Interviewer: An aspartate on a helix of our target, a Rhizobium histidine kinase, offers its charge to an approaching nanobody.

The target sequence is: MSEARIMSEENNSAHLSALAILEVRFPDEVMRVQQLIKIDETFRSMCEDLAAAVETLTHVDRLPESVRETRRQEYADLVDALVNEIHDAIRRSNVVVLRRPADRPKS

The starting nanobody is: QLQLVESGGGLVQAGGSLRLSCTASGSADLGGWFRQGPGKEREFVAYINWRGGNTYYADSVKGRFTISRDNAKNTLYLQMNSLKSEDTAVYYCAAIGLGRGSILGVWGKGTRVTVSS

Predicted starting complex, target first:
């Protein structure tokens, strides 16, 4: 099995996982997220990090009890930071809503 | 065996700058900085994807702190500008595993940063 095929399958799964997370948080932005994953390498990479962080959080129960809750909170904070950065990226992609090439007075 | 060594902590006046370094004996999926202030719980500061270079910051440091990496030296940096007294803490470098069921993070021993007014 080629390394390129394995890496492509992992990326697709990560993108699907990230989309599911983002759909819950930003349901009105799903189409934009799908578009950004396809065209923006930085955005795509942020989604891969988010998916990996969430997957890692699901395994925190394997840790020794003495550190388990501390690590759970650290990974949860990391996930929140990732989601916030992704949200900012979505908003930047939509910054040009009202274009005024010649600042025409309406008021 | 992955090991982390922080350096660069010290005493600095408010408004000043300081650069922390963290040298790793190998690589991880993410590198990051966490801090623990007096009487507080450890909090996230910044992390960087070791391979891809994406950076992420806590809101409290965004715009003032910059995380970066030098993969040739296996070193992470935290450039801290416009320091405030509330930035006083022990700063820990962390190497963080992501995905594939791996959860183990490795933490350095920490470097103290004191911001005086």
């Amino acid at each position: 099995m080629s390394e390129a095929r394995i890496m492509s399958e992992e990326n697709n799964s990560a993108h699907l996982s990230a989309l599911a997370i983002l759909e819950v948080r930003f349901p009105d932005e799903v189409m934009r997220v799908q578009q950004l994953i396809k065209i923006d390498e930085t955005f795509r990479s942020m989604c891969e990090d988010l998916a990996a962080a969430v997957e890692t959080l699901t395994h925190v129960d394997r840790l020794p009890e003495s550190v388990r809750e501390t690590r759970r909170q650290e990974y949860a904070d990391l996930v929140d930071a990732l989601v916030n950065e992704i949200h900012d990226a979505i908003r930047r992609s939509n910054v040009v809503v009202l274009r005024r090439p010649a600042d025409r007075p309406k008021s | 065996q992955l090991q982390l060594v922080e350096s660069g902590g010290g005493l600095v006046q408010a408004g000043g700058s300081l650069r922390l370094s963290c040298t790793a004996s190998g690589s991880a999926d993410l590198g990051g900085w966490f801090r623990q202030g007096p009487g507080k719980e450890r909090e996230f500061v910044a992390y960087i994807n070791w391979r891809g270079g994406n950076t992420y910051y806590a809101d409290s440091v965004k715009g003032r702190f910059t995380i970066s990496r030098d993969n040739a030296k296996n070193t992470l940096y935290l450039q801290m500008n416009s320091l405030k007294s509330e930035d006083t803490a022990v700063y820990y470098c962390a190497a963080i595993g992501l995905g594939r069921g791996s959860i183990l993070g490795v933490w350095g021993k920490g470097t103290r940063v004191t911001v005086s007014s």

How do they meet?

Designer: Every structure and outcome here is predicted, with none measured at the bench. Numbering runs sequentially along each chain, without an antibody scheme. That aspartate, target Asp49, hydrogen-bonds to binder Asn49 and Tyr56, on a helical face mixing acidic and hydrophobic side chains.

Interviewer: What does Y56N+G105W do?

Designer: It ranks far worse, with no reliable pose. Binder Tyr56 had also rested against target Leu82 and Glu85, a span asparagine probably cannot cover. Tryptophan might additionally crowd target Arg71.

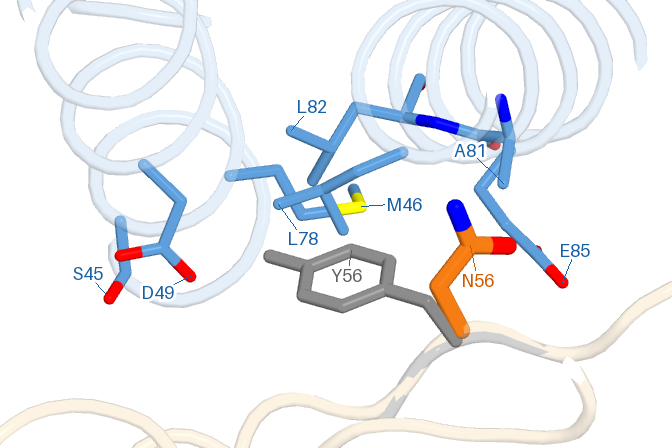
Y56N is overlaid on the earlier pose near target Asp49 and Leu82, with the old side chain gray, the new orange and target residues blue. Only one of the repeated predictions is pictured each time, with dashes for its possible hydrogen bonds; the text follows the consensus of the predictions, so the two can differ.

Interviewer: And Y56F+G97D+L98I?

Designer: Predicted affinity decreases sharply, and placement is uncertain. Phenylalanine lacks the hydroxyl for bonding to target Asp49. The other mutations may disturb binder Gly97's backbone bond to target Tyr75 and binder Leu98's fit against target Ala52 and Ala53.

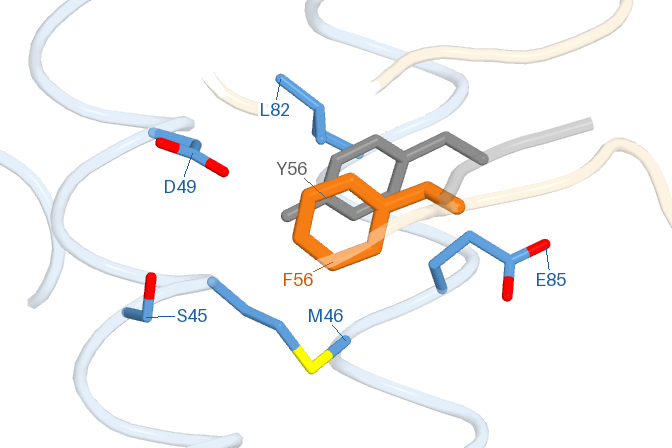
Y56F is shown with target Asp49, Leu82 and Glu85.

Interviewer: What about L98E+G99I+S102G?

Designer: It scores below the baseline, without a dependable pose. Glutamate may sit badly against the target alanines, while isoleucine could strain the backbone where binder Gly99 bonded to target Thr56. Binder Ser102 only grazed that threonine.

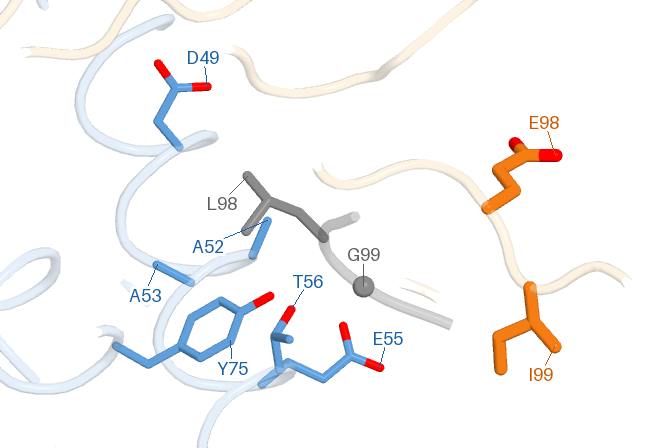
G99I and L98E are overlaid on the earlier pose beside target Ala52, Ala53 and Thr56.

Interviewer: How does N49S+L104I fare?

Designer: It ranks better and becomes the baseline. Serine gives up the hydrogen bond to target Asp49, and binder Ile104 just brushes target Arg71. The pose shifts, but these contacts don't explain the gain.

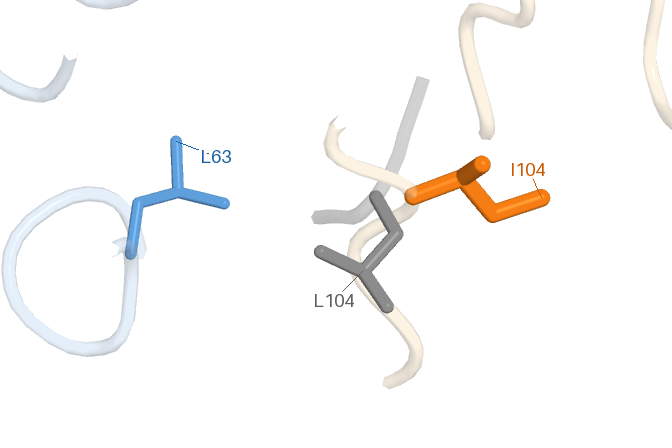
L104I appears with target Leu63.

Interviewer: And R51H+G97I+G99I?

Designer: By the model, it is far less likely to bind, and no clear pose emerges. None of the replaced residues made much contact in the shifted baseline, so the branched isoleucines may act by distorting the binder's loop.

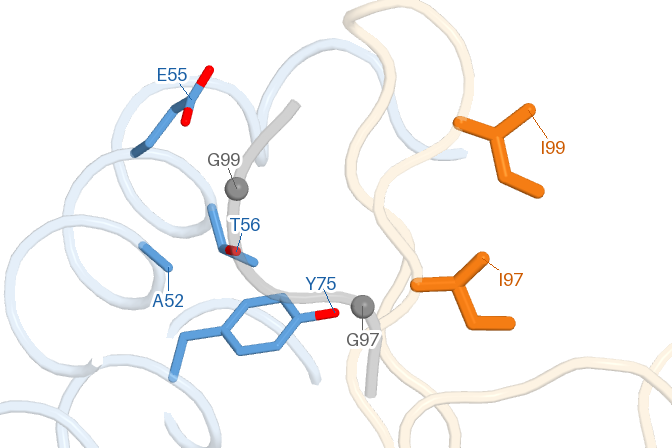
G97I and G99I are drawn with target Ala52, Thr56 and Tyr75.

Interviewer: What happens with G99A+G101I+I104L?

Designer: It ranks about level, so the baseline stays. Binder Ile101 trades a backbone bond to target Arg62 for packing against target His59. Binder Leu104 settles against target His59, Leu63 and Tyr75, but binder Ile103 loses that histidine, and Ala99 makes no lasting contact. Gains and losses may cancel.

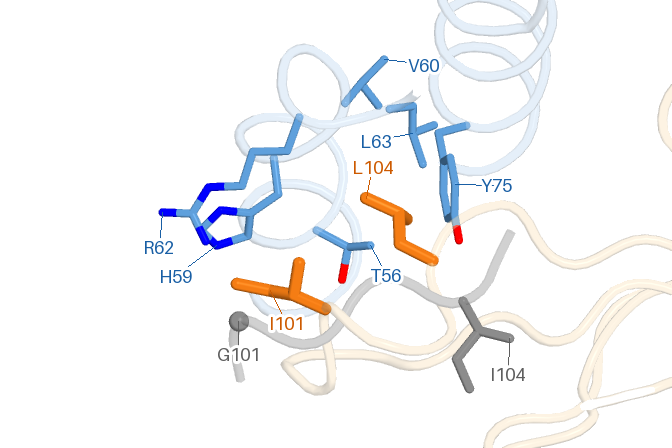
I104L and G101I are shown among target His59, Arg62, Leu63 and Tyr75.

Interviewer: How about S49Q+G97S?

Designer: It scores far below the baseline and cannot be placed reliably. Binder Ser49 and Gly97 only skimmed target Asp49 and Thr56, respectively. Glutamine may be too long there, though this round cannot separate the mutations.

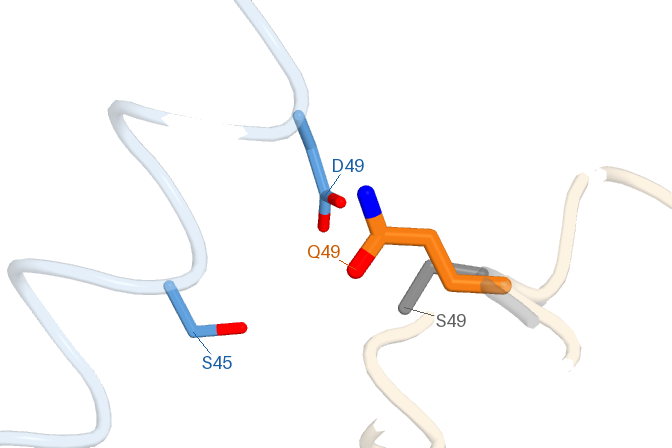
S49Q is overlaid on the earlier pose near target Ser45 and Asp49.

Interviewer: And S49D+Y56M+A95Y?

Designer: It ranks far worse, with its pose unresolved. The new aspartate probably repels target Asp49, methionine lacks tyrosine's ring and hydroxyl, and binder position 95 gains bulk near target Arg71.

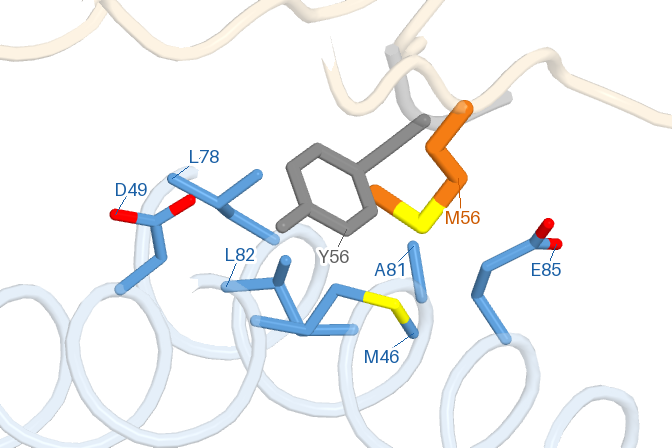
Y56M appears beside target Met46, Asp49 and Leu82.

Interviewer: What comes of N54D+G105A?

Designer: Predicted affinity decreases steeply, leaving no trustworthy pose. Binder Asn54 had hydrogen-bonded to target Ser45 and Asp49. Aspartate swaps its donor group for a negative charge, plausibly a poor match. Alanine's effect near target Leu63 and Arg71 is unclear.

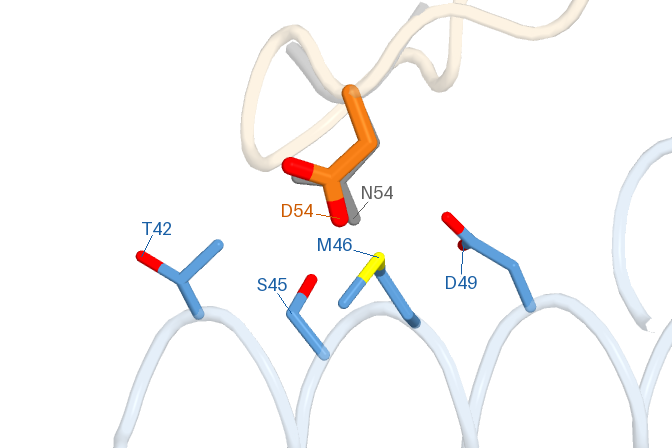
N54D is overlaid on the earlier pose beside target Ser45 and Asp49.

Interviewer: And S49H+Y56A+A94W?

Designer: That scores far below the baseline, again without a settled pose. Alanine removes the side chain that reached target Asp49, Leu82 and Glu85. Histidine may crowd that aspartate, while tryptophan, at a position without stable target contact, could disrupt the nanobody itself.

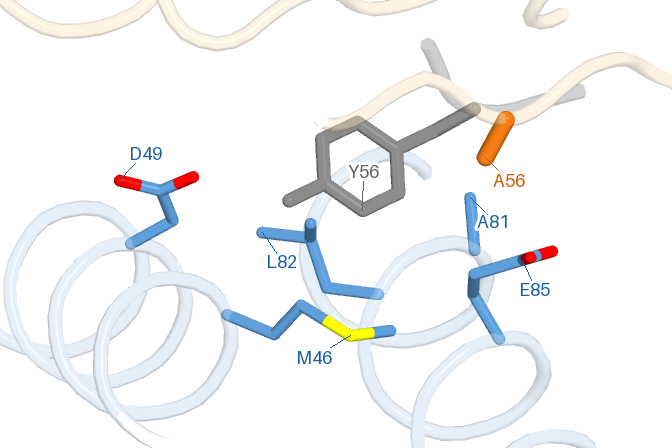
Y56A is drawn with target Asp49, Leu82 and Glu85.

Interviewer: What about G97E+L98V+G105D?

Designer: Predicted affinity increases, and all three carry forward. Binder Asp105 forms a salt bridge with target Arg71, a plausible but unisolated cause. Binder Glu97 still only grazes target Thr56, so glycine is not essential there, and binder Val98 keeps contact with target Ala52. Elsewhere, binder Lys62 pairs with target Asp88, and binder Ile103 reaches target Val60.

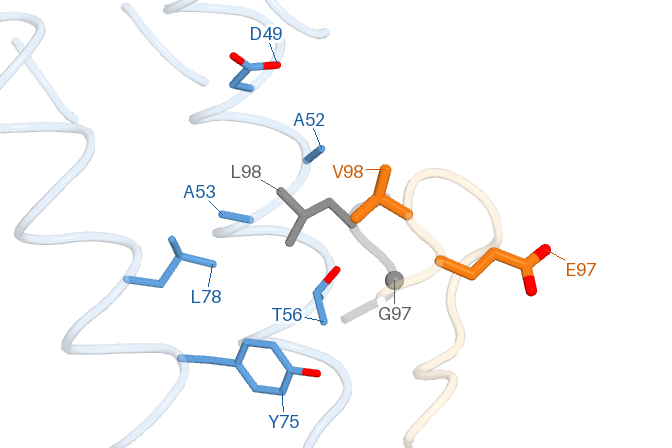
L98V and G97E are shown near target Ala52, Thr56 and Tyr75.

Interviewer: How does S49Y+N54Y+I103W do?

Designer: The model finds it much less likely to bind and gives no firm pose. Binder Ser49 and Asn54 both hydrogen-bond to target Asp49 in the baseline, while binder Ile103 nestles among target Thr56, His59, Val60, Leu63 and Tyr75. Large aromatics probably overfill these spaces.

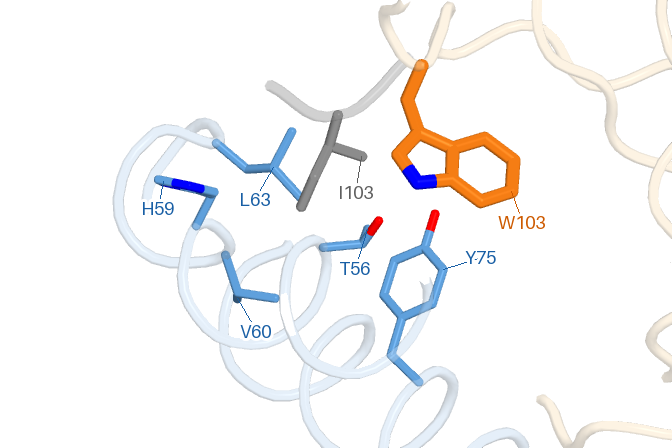
I103W is overlaid on the earlier pose among target His59, Val60, Leu63 and Tyr75.

Interviewer: And R51K+G52N+N54P?

Designer: It ranks far worse. Binder Lys51 gains a salt bridge to target Glu48, while binder Asn52 finds no steady partner. Proline lies against target Ser45 and Met46 but loses asparagine's hydrogen bonds, which may outweigh the new bridge.

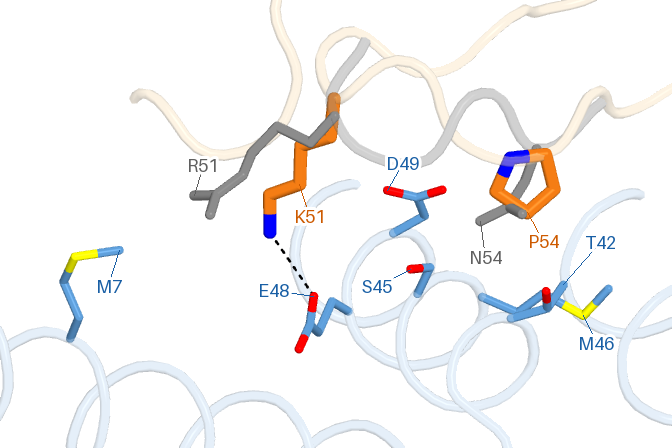
N54P and R51K appear with target Ser45, Met46, Glu48 and Asp49.

Interviewer: What does Y56F+I103R give?

Designer: A large decrease in predicted affinity, with the pose in doubt. The hydroxyl that bonded to target Asp49 disappears again, and arginine brings charge to the largely hydrophobic patch around target Val60. Either could be responsible.

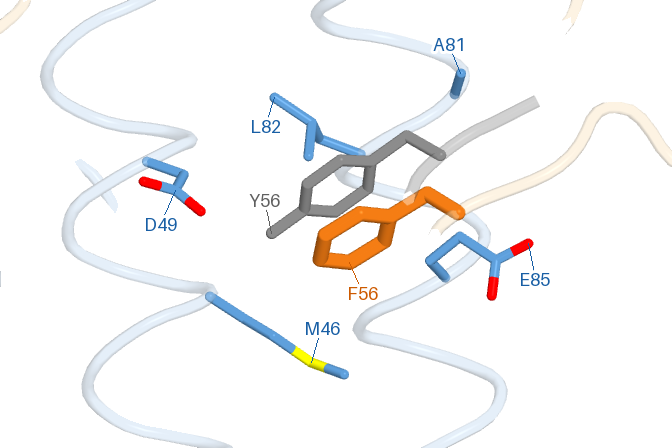
Y56F is drawn beside target Met46, Asp49 and Leu82.

Interviewer: And D29Y+G52R+V98L?

Designer: It scores above the baseline and replaces it. Binder Arg52 forms a salt bridge with target Glu41 and leans on target Ser45. The restored leucine covers target Ala52, Ala53, Thr56 and Leu78, where valine reached only Ala52. Both may help, while binder Tyr29 has no stable contact. Binder Asp105 also gains packing against target Leu63, and binder Ile96 loses target Tyr75.

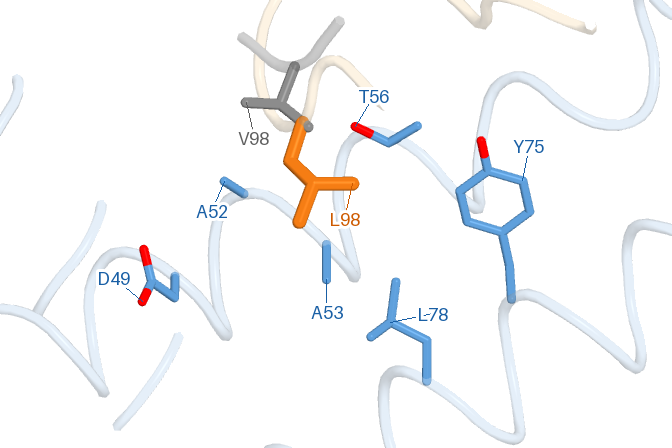
V98L is shown among target Ala52, Ala53, Thr56 and Leu78.

Interviewer: How about N54H+E97T+I103S?

Designer: It ranks far worse. Histidine keeps a hydrogen bond to target Ser45 but loses the one to Asp49, serine nearly vacates the hydrophobic patch, and threonine changes little. Binder Gly101 loses its backbone bonds to target His59 and Arg62. Binder Asp105 trades packing on target Leu63 for a hydrogen bond to Tyr75, apparently too little compensation.

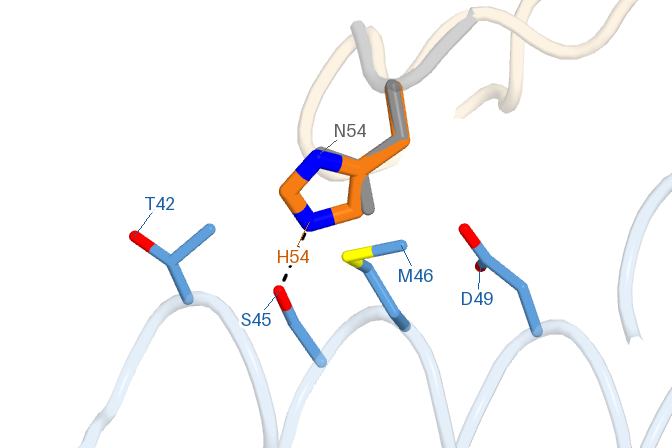
N54H appears with target Thr42, Ser45, Met46 and Asp49.

Interviewer: Which design ranks best overall?

Designer: The one carrying D29Y+N49S+G52R+G97E+L104I+G105D. It ranks far better than the start, and its interface is confidently predicted.

Its sequence is: QLQLVESGGGLVQAGGSLRLSCTASGSAYLGGWFRQGPGKEREFVAYISWRRGNTYYADSVKGRFTISRDNAKNTLYLQMNSLKSEDTAVYYCAAIELGRGSIIDVWGKGTRVTVSS

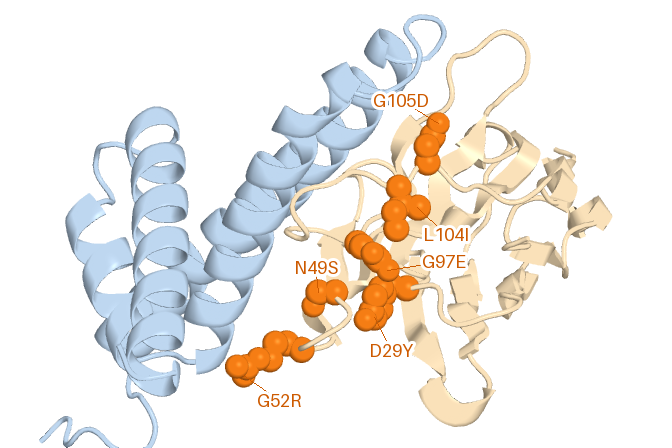
The final complex shows the target in pale blue and the binder in pale orange, with side chains that differ from the start as orange spheres.

Interviewer: So what does this target want from a binder?

Designer: The predictions favor hydrogen-bond donors around target Asp49: compact Ser49 and Asn54 on the binder, plus Tyr56, which also covers target Met46, Leu82 and Glu85. They favor aliphatic packing, with binder Leu98 over the target alanines and binder Ile103 against target Val60, Leu63 and Tyr75. Binder Phe44 and Tyr47, never varied, cover target Leu78. Opposite charges surround this core: binder Arg42, Arg52, Lys62 and Asp105 meet target Glu74, Glu41, Asp88 and Arg71, respectively.

They disfavor acidic or bulky residues at binder positions 49 and 54, replacing Tyr56, isoleucine at 99, and a charged, tiny or oversized residue at 103. Because every round combines mutations, each of these preferences remains an inference.